# Design review of an antibody Fv against KhpA

A helical lysine, ringed by arginines and isoleucines, stood out at the modelled binding site on KhpA, a bacterial RNA-binding protein. The structures and binding effects described here, however plausible, were computed and never measured.

Target sequence: MNTFLEYIVKNLVDNADAVKVDLIESDSGSLIEIRVAKEDIAKVIGREGRMIKALRLIMGTVAAKLSKKVRVEIIQ

Starting Fv: VH: QVQLVQSGAEVKKPGASVKVSCKASGYIFTISDIHWVRQAPGQGLEWMGRIDPKSGGTKYAPRLQDRVTMTRDTSTSTVYMELSSLRSEDTAVYYCARTWISPLAYWGQGTTVTVSS VL: DVVMTQSPLSLPVTLGQPASISCKSSQSLLDDYGDSELNWFQQRPGQSPRRLIYWGSEQDSGVPDRFSGSGSGTDFTLKISRVEAEDVGVYYCMQSLQSPYTFGQGTRLEIK

In silico complex, binder last:
Amino acid sequence: MNTFLEYIVKNLVDNADAVKVDLIESDSGSLIEIRVAKEDIAKVIGREGRMIKALRLIMGTVAAKLSKKVRVEIIQ
Amino acid sequence: QVQLVQSGAEVKKPGASVKVSCKASGYIFTISDIHWVRQAPGQGLEWMGRIDPKSGGTKYAPRLQDRVTMTRDTSTSTVYMELSSLRSEDTAVYYCARTWISPLAYWGQGTTVTVSS
Amino acid sequence: DVVMTQSPLSLPVTLGQPASISCKSSQSLLDDYGDSELNWFQQRPGQSPRRLIYWGSEQDSGVPDRFSGSGSGTDFTLKISRVEAEDVGVYYCMQSLQSPYTFGQGTRLEIK
């Protein structure tokens, strides 16, 4: 899951080398943390949050096929 | 960490103007709109407007549109809210607040403005 | 202007018990993407407001899991599964669908 999201995020930002996408698993579900260069944060959120909404929808669909629940958060 | 630090308390007479500052730190200033919200003593919250710090573009609540001006200085990562023709009903705590995904995620400490004769 | 109506306006609760706050809007808050532009804030005594929930049900980072938002369109609920002493304060809903953004009147949560 996190490798797929990392690929997408690297293609959304200017500084692909600073992209780090970490998967944190627990008994209550999975958390994916996105870290990007500060100047790229707006590109991952998108206007009015449109990009992060789309990323959450995609990852929710992927997680559902794996019988998992996932939360996606951007780390500032 | 994200911080919004506002200028100090103000005491004004009716008819005067007040200009409150809000200095942002801990993030890239231009990526998020800054909003202003006020709260009269013992009352609820009233949205005043917002500024896009990248463009300087503004949107004001219609009730205040004739008296409020919001500006920014990108070199100091600071936004300003100026309210003119002050009345006693403008006595309030004035907050700046930053957008993160949705509006008003991070709030300044508030600036008390007192308008009295 | 979109009118936001909260109930109750005063909510005394016993520690450890659930609490529920209603917020109703005068018109639908659904945006073009199917999300409700409804936010919940907590204001502790003497403090600035703190956002708890956005888009009706999305928890902000660092907000305790006992806070949850639900509802869509015009009817929204903030729930606290087990009230703690630190939860004392005033809770506001706010619509961010259209200017001017408007708040509910607030719900004062107190410990009995």

Numbering is sequential along each chain. Binder residues carry the label VH or VL, and unlabelled residues belong to the target.

In the starting design, that lysine, Lys53, formed salt bridges with VL Asp31 and VL Asp35 and lay against VL Trp55. VH Trp100 covered Ile41, Ile45 and Ile74, while VH Arg98 and VH Tyr106 hydrogen-bonded to the terminal Gln76. Each variant was built on and compared with the current lead, initially this design.

## The basic helix and the C-terminus

VL Asp31 to Glu, in CDR-L1, was predicted to be harmless but brought no gain and was not kept. The longer acid preserved the salt bridge to Lys53 and added packing against it, suggesting that charge mattered more here than reach.

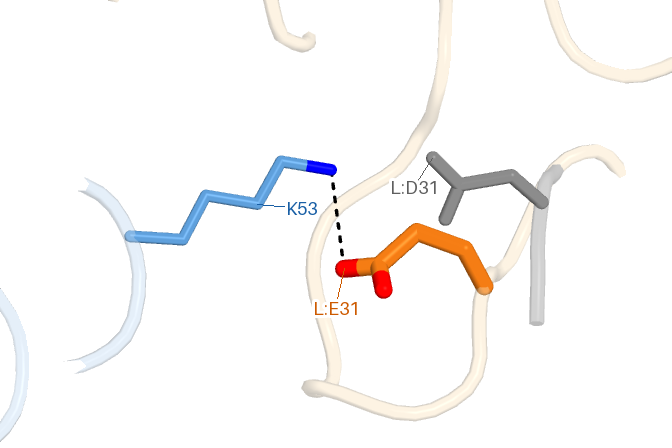
VL Asp31 to Glu beside Lys53, with the old side chain gray, the new one orange and target residues blue. The close-ups each come from a single predicted structure, whose polar contacts are dashed; the discussion ignores those that don't recur across predictions.

A variant combining VH Tyr106 to Arg with VL Glu58 to Asp ranked lower. The CDR-H3 tyrosine had offered Gln76 both a ring surface and a hydrogen bond, whereas the CDR-L2 glutamate had only grazed Arg56. No reliable pose emerged, so losing the tyrosine was just one possible cause.

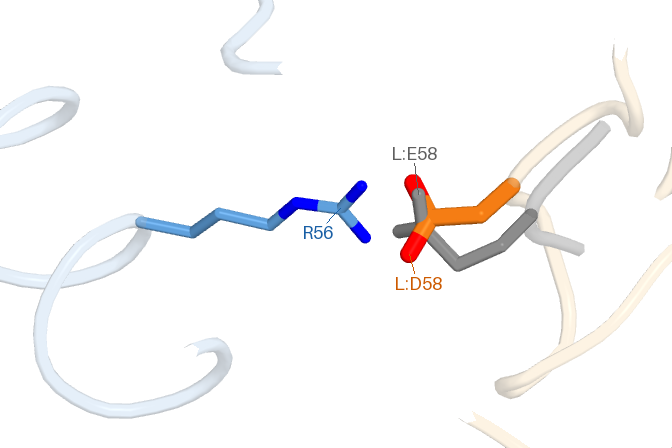
VL Glu58 to Asp, shown with target Arg56.

## The interface tryptophans and their neighbours

VH Trp100 to Ile with VL Trp55 to Thr was predicted to be harmful. These mutations removed the broad rings that CDR-H3 had laid on the isoleucine patch and CDR-L2 on Lys53. Small branched side chains probably could not cover the same surface, although the new complex was too uncertain to confirm this.

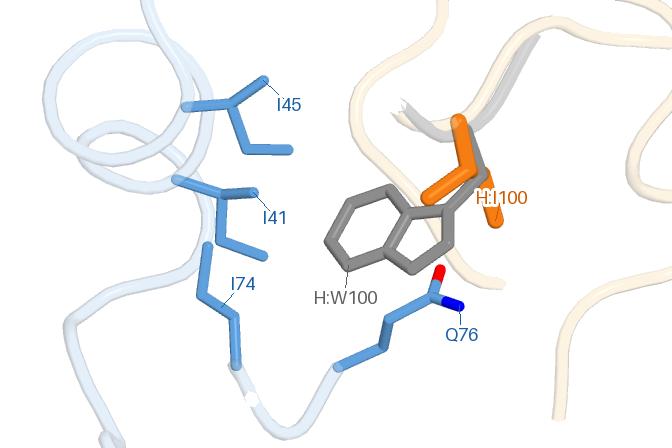
VH Trp100 to Ile, laid onto the earlier pose, with Ile41, Ile45, Ile74 and Gln76.

For VH Gly26 to Lys with VL Trp55 to Glu, the predicted effect was negative. The CDR-H1 glycine had brushed Lys38, where a lysine might meet repulsion. Glutamate could in principle pair with Lys53, but it gave up the ring that had rested there. The variant could not be placed with confidence, leaving both explanations open.

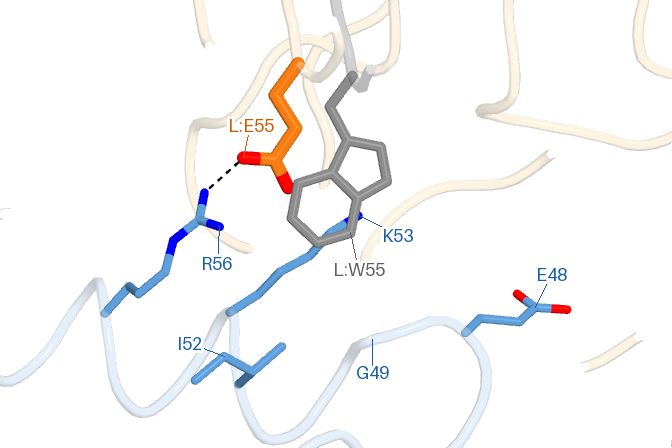
VL Trp55 to Glu among Glu48, Gly49, Ile52, Lys53 and Arg56.

VH Trp100 to Tyr with VL Glu58 to Tyr lowered predicted affinity. The first reduced the ring over the isoleucine patch and added a polar hydroxyl, while the second removed an acid near Arg56. Without a dependable pose, neither could be singled out.

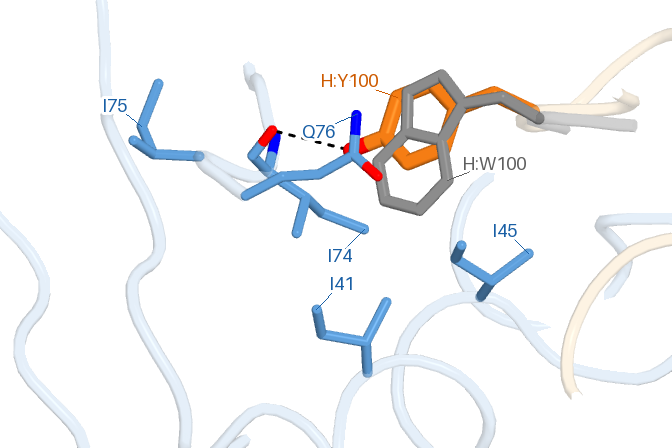
VH Trp100 to Tyr with Ile41, Ile45, Ile74, Ile75 and Gln76.

VH Ile31 to Leu and VL Tyr33 to Leu, each in its chain's first CDR, were predicted to be tolerated, and the current lead stayed. VH Leu31 kept Ala42 but let go of Ile41. VL Leu33 lost the tyrosine's hydrogen bond to Arg50 and rested on Arg50 and Lys53. A new salt bridge from VL Asp32 to Arg50 may have compensated.

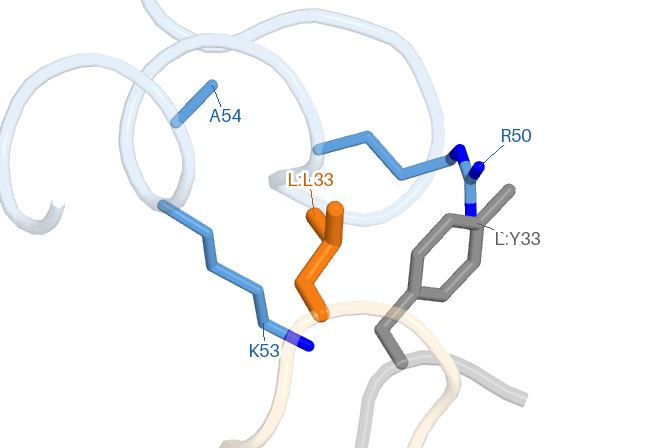
VL Tyr33 to Leu beside target Arg50, Lys53 and Ala54.

The pairing of VH Ile101 to Phe with VL Trp55 to Asp was predicted to be damaging. The CDR-H3 isoleucine had sat loosely among Ile45, Glu48, Gly49, Ile52 and Arg56, so a ring might have filled spare room. The variant also lost the tryptophan against Lys53 and had no trustworthy pose, which left the phenylalanine's own effect unknown.

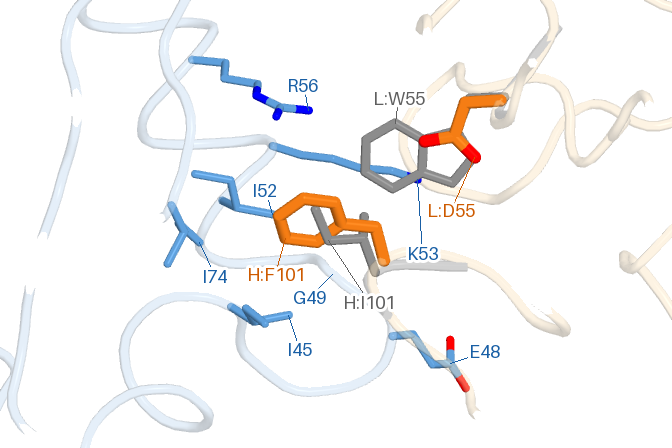
VH Ile101 to Phe and VL Trp55 to Asp, laid onto the earlier pose, near Ile45, Ile52, Lys53 and Arg56.

## CDR-H1 and the acids of CDR-L1

VH Ile31 to Asp ranked higher and became the current lead. The isoleucine had touched Ile41 and Ala42, while the aspartate kept only Ala42. The pose shifted, bringing VL Tyr33 onto Ala54 and breaking the hydrogen bond from framework VL Tyr54 to Arg56. A small acid may have suited the neighbourhood of Lys38, but no salt bridge appeared there, and the contacts did not clearly explain the gain.

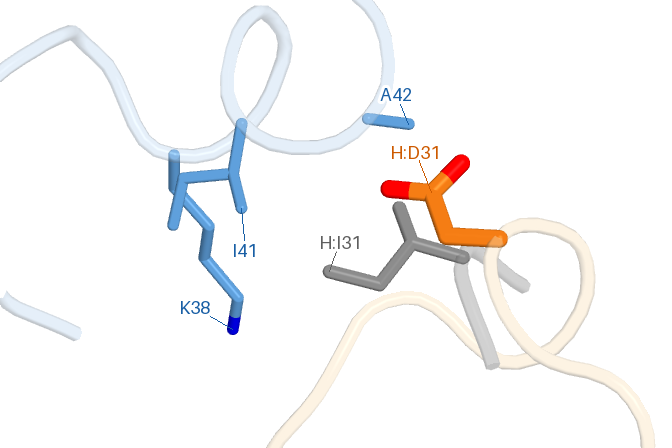
VH Ile31 to Asp with Lys38, Ile41 and Ala42.

With VH Arg98 to Pro and VL Asp35 to Asn, predicted affinity was far lower. In the current lead, the arginine only skimmed Gln76, and the aspartate Lys53 and Arg56. Such light contacts hardly accounted for the drop, and no reliable pose was found. Proline may have distorted the base of CDR-H3, while asparagine removed a charge facing the basic helix.

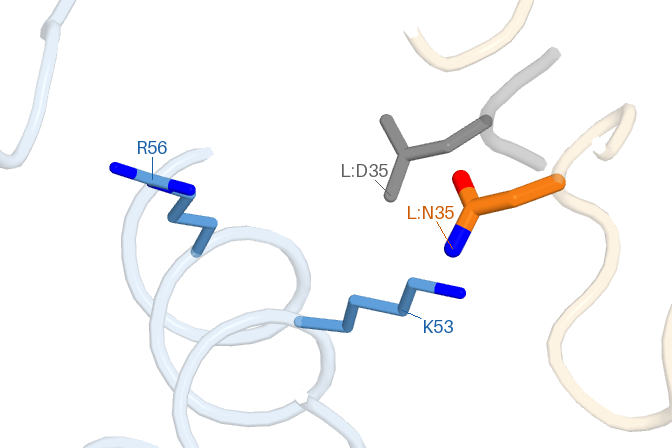
VL Asp35 to Asn beside Lys53 and Arg56.

VL Asp31 to Thr with VL Glu37 to Tyr was predicted to be harmful. Both acids had formed salt bridges with Lys53, but the threonine found no lasting partner and the tyrosine scarcely reached Glu48. VL Asp35 took up a bridge to Lys53, while packing on Ala42, Ala54 and Arg56 was lost elsewhere. The lysine appeared to prefer a cluster of acids.

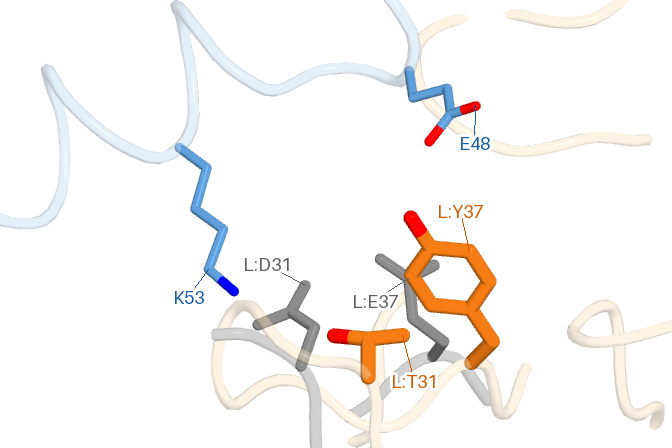
VL Glu37 to Tyr and VL Asp31 to Thr with Glu48 and Lys53.

The variant carrying VH Ile28 to Tyr and VL Trp55 to Thr ranked lower. In CDR-H1, the tyrosine lay against Lys38 and Glu39 just as isoleucine had. The threonine lost the tryptophan's hold on Lys53 and Arg56, making it the likelier cause, in keeping with the other variants that replaced this ring.

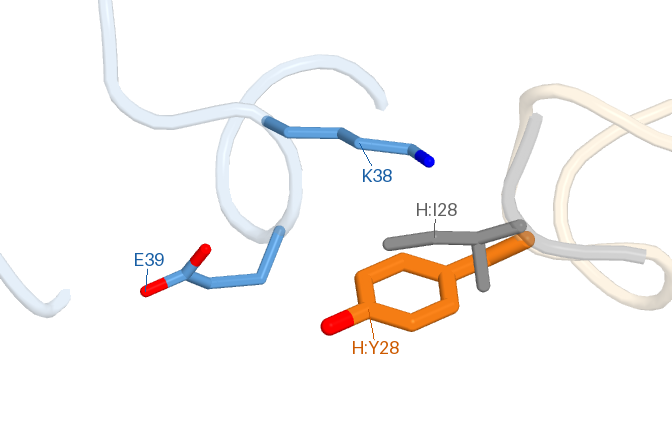
VH Ile28 to Tyr beside Lys38 and Glu39.

## CDR-H3 and the rim of the site

VH Ile101 to Tyr with VL Glu58 to Asp was predicted to be advantageous, and both entered the current lead. Where isoleucine had met only Ile45, tyrosine also reached Ile52 and Ile74 and hydrogen-bonded to Glu73 and the Ile74 backbone. A ring with a polar tip seemed well matched to a hydrophobic patch bordered by a strand. VL Asp58 kept the glutamate's salt bridge to Arg56, so the tyrosine was the more plausible contributor, though it was not tested alone.

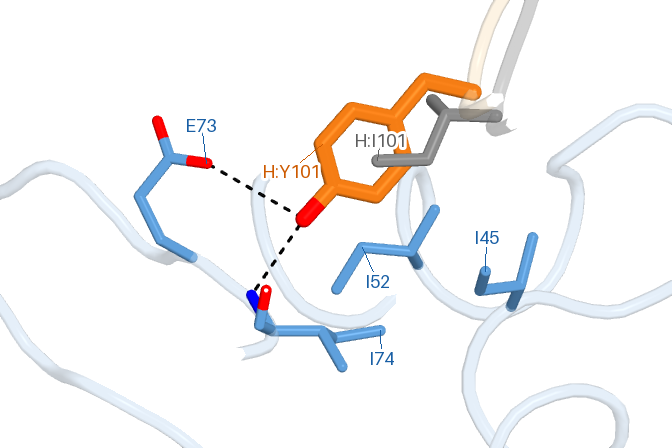
VH Ile101 to Tyr among Ile45, Ile52, Glu73 and Ile74.

VH Asp31 to Ile and VH Tyr101 to Ile, both returns to starting residues, together ranked far lower. VH Ile31 touched Ile41 in place of Ala42. VH Ile101 retained Ile45 and Ile52 but lost Ile74 and the hydrogen bonds. This supported the aspartate and tyrosine jointly without separating their shares.

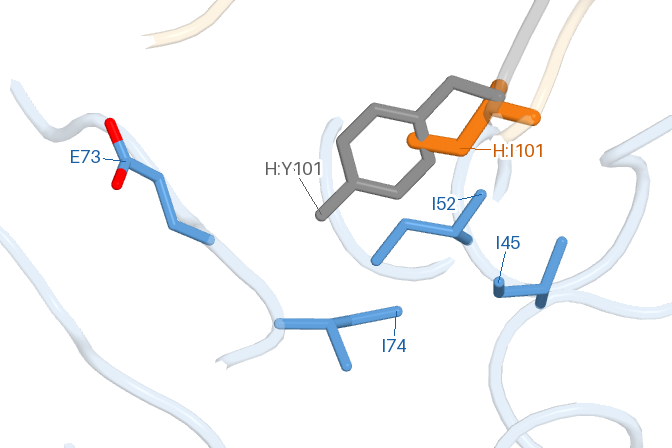
VH Tyr101 to Ile among Ile45, Ile52, Glu73 and Ile74.

The predicted effect of VH Ile28 to Phe with VL Asp58 to Ile was neutral, and neither was kept. Phenylalanine preserved the contacts with Lys38 and Glu39, while isoleucine gave up the salt bridge to Arg56. CDR-H3 also traded contacts at Ile74 and Gln76 for others at Glu48 and Gly49. The salt bridge thus seemed dispensable, or at least replaceable.

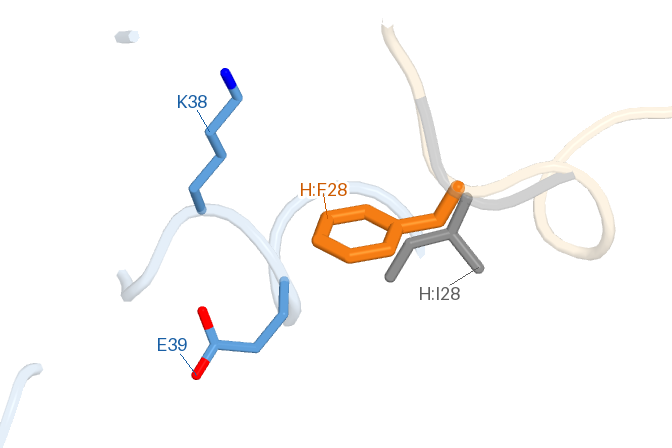
VH Ile28 to Phe with Lys38 and Glu39, the old binder laid onto the new pose.

VH Thr99 to Glu with VL Tyr33 to Phe was predicted to be helpful, and both were carried forward. The threonine had lacked a stable target contact, whereas glutamate hydrogen-bonded to the Glu48 backbone. Phenylalanine covered Arg50, Lys53 and Ala54 as tyrosine had, suggesting that the hydroxyl was unnecessary. Elsewhere the binder gained contacts at Ala42, Arg47 and Gly49 and shed others at Lys38, Ile74 and Gln76, so closer engagement of the target's loop may have contributed.

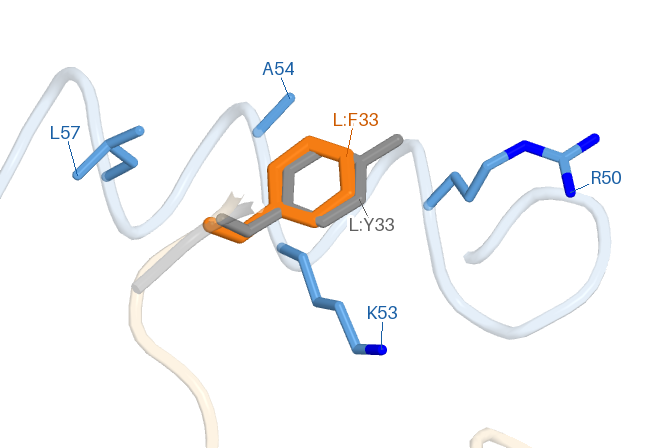
VL Tyr33 to Phe with target Arg50, Lys53, Ala54 and Leu57.

Predicted affinity was lower for VH Asp31 to Met with VL Asp58 to Tyr. Methionine met Ile41 rather than Ala42, and tyrosine replaced the salt bridge to Arg56 with simple packing. Contacts at Lys38, Ile74 and Gln76 returned as the bond from VH Glu99 to Glu48 disappeared. Either mutation could have undone that earlier rearrangement.

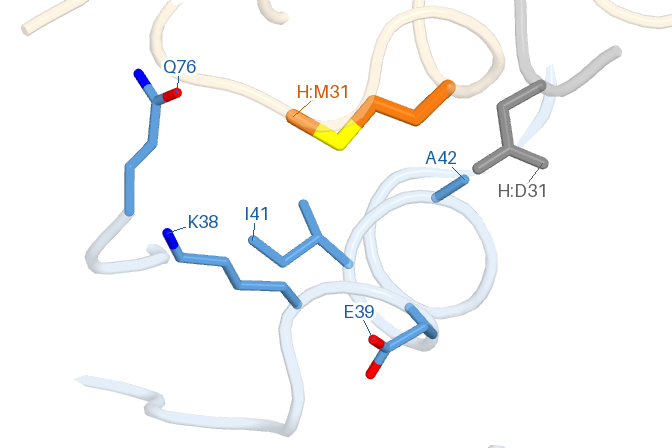
VH Asp31 to Met with Lys38, Glu39, Ile41, Ala42 and Gln76.

## CDR-H2 and the Arg47 loop

VH Arg50 to Ile with VL Phe33 to Arg was predicted to be severely damaging. The first removed a CDR-H2 salt bridge to Glu48, and the second put a positive charge where a ring had faced target Arg50 and Lys53. Both were plausible electrostatic penalties, but the pose was too uncertain to apportion them.

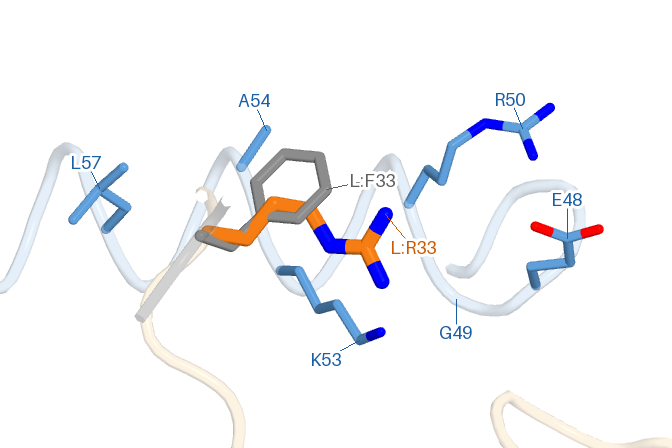
VL Phe33 to Arg, laid onto the earlier pose, near target Glu48, Arg50, Lys53 and Ala54.

VH Asp52 to Trp with VL Glu37 to Asp ranked higher and became the current lead. The tryptophan gave up a salt bridge to Arg47 but stayed against it, and an indole can offer arginine a broad cation–π surface. The shorter VL acid kept its bridge to Lys53. The contacts alone did not show which mutation helped.

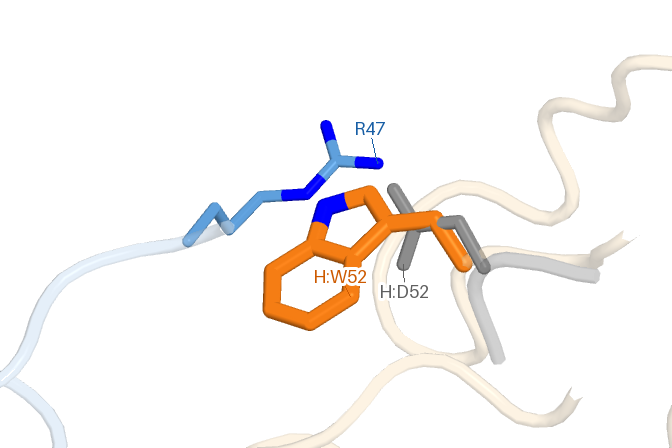
VH Asp52 to Trp beside Arg47.

## The whole interface

That variant was the best overall, ranking far higher than the start, with a confidently predicted interface. In VH it carried Ile31 to Asp, Asp52 to Trp, Thr99 to Glu and Ile101 to Tyr. In VL it carried Tyr33 to Phe, Glu37 to Asp and Glu58 to Asp.

Final Fv: VH: QVQLVQSGAEVKKPGASVKVSCKASGYIFTDSDIHWVRQAPGQGLEWMGRIWPKSGGTKYAPRLQDRVTMTRDTSTSTVYMELSSLRSEDTAVYYCAREWYSPLAYWGQGTTVTVSS VL: DVVMTQSPLSLPVTLGQPASISCKSSQSLLDDFGDSDLNWFQQRPGQSPRRLIYWGSDQDSGVPDRFSGSGSGTDFTLKISRVEAEDVGVYYCMQSLQSPYTFGQGTRLEIK

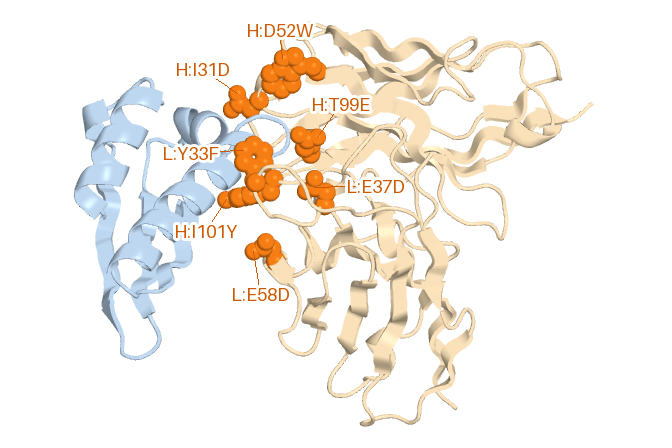
The final complex, with the target pale blue, the binder pale orange and side chains that differ from the start as orange spheres.

The predictions favored large aromatics on the target's hydrophobic patch, with VH Trp100 over Ile41, Ala42 and Ile45, and VH Tyr101 over Ile45 and Ile52. Around Lys53 they favored acids at VL positions 31 and 37, flanked by VL Trp55 and an uncharged, hydrophobic residue such as VL Phe33. At the loop, the preferred design met Arg47 with VH Trp52 and VH Asp33, and Glu48 with VH Arg50 and a backbone hydrogen bond from VH Glu99. Aspartate at VH position 31, beside Ala42, was the only gain traced to a single mutation.

VH position 28 and VL position 58 appeared more permissive. On the evidence of paired mutations, the predictions argued against replacing VH Trp100 or VL Trp55, neutralising the acids around Lys53, removing VH Arg50, putting proline at the base of CDR-H3, or pointing a positive charge at the basic helix.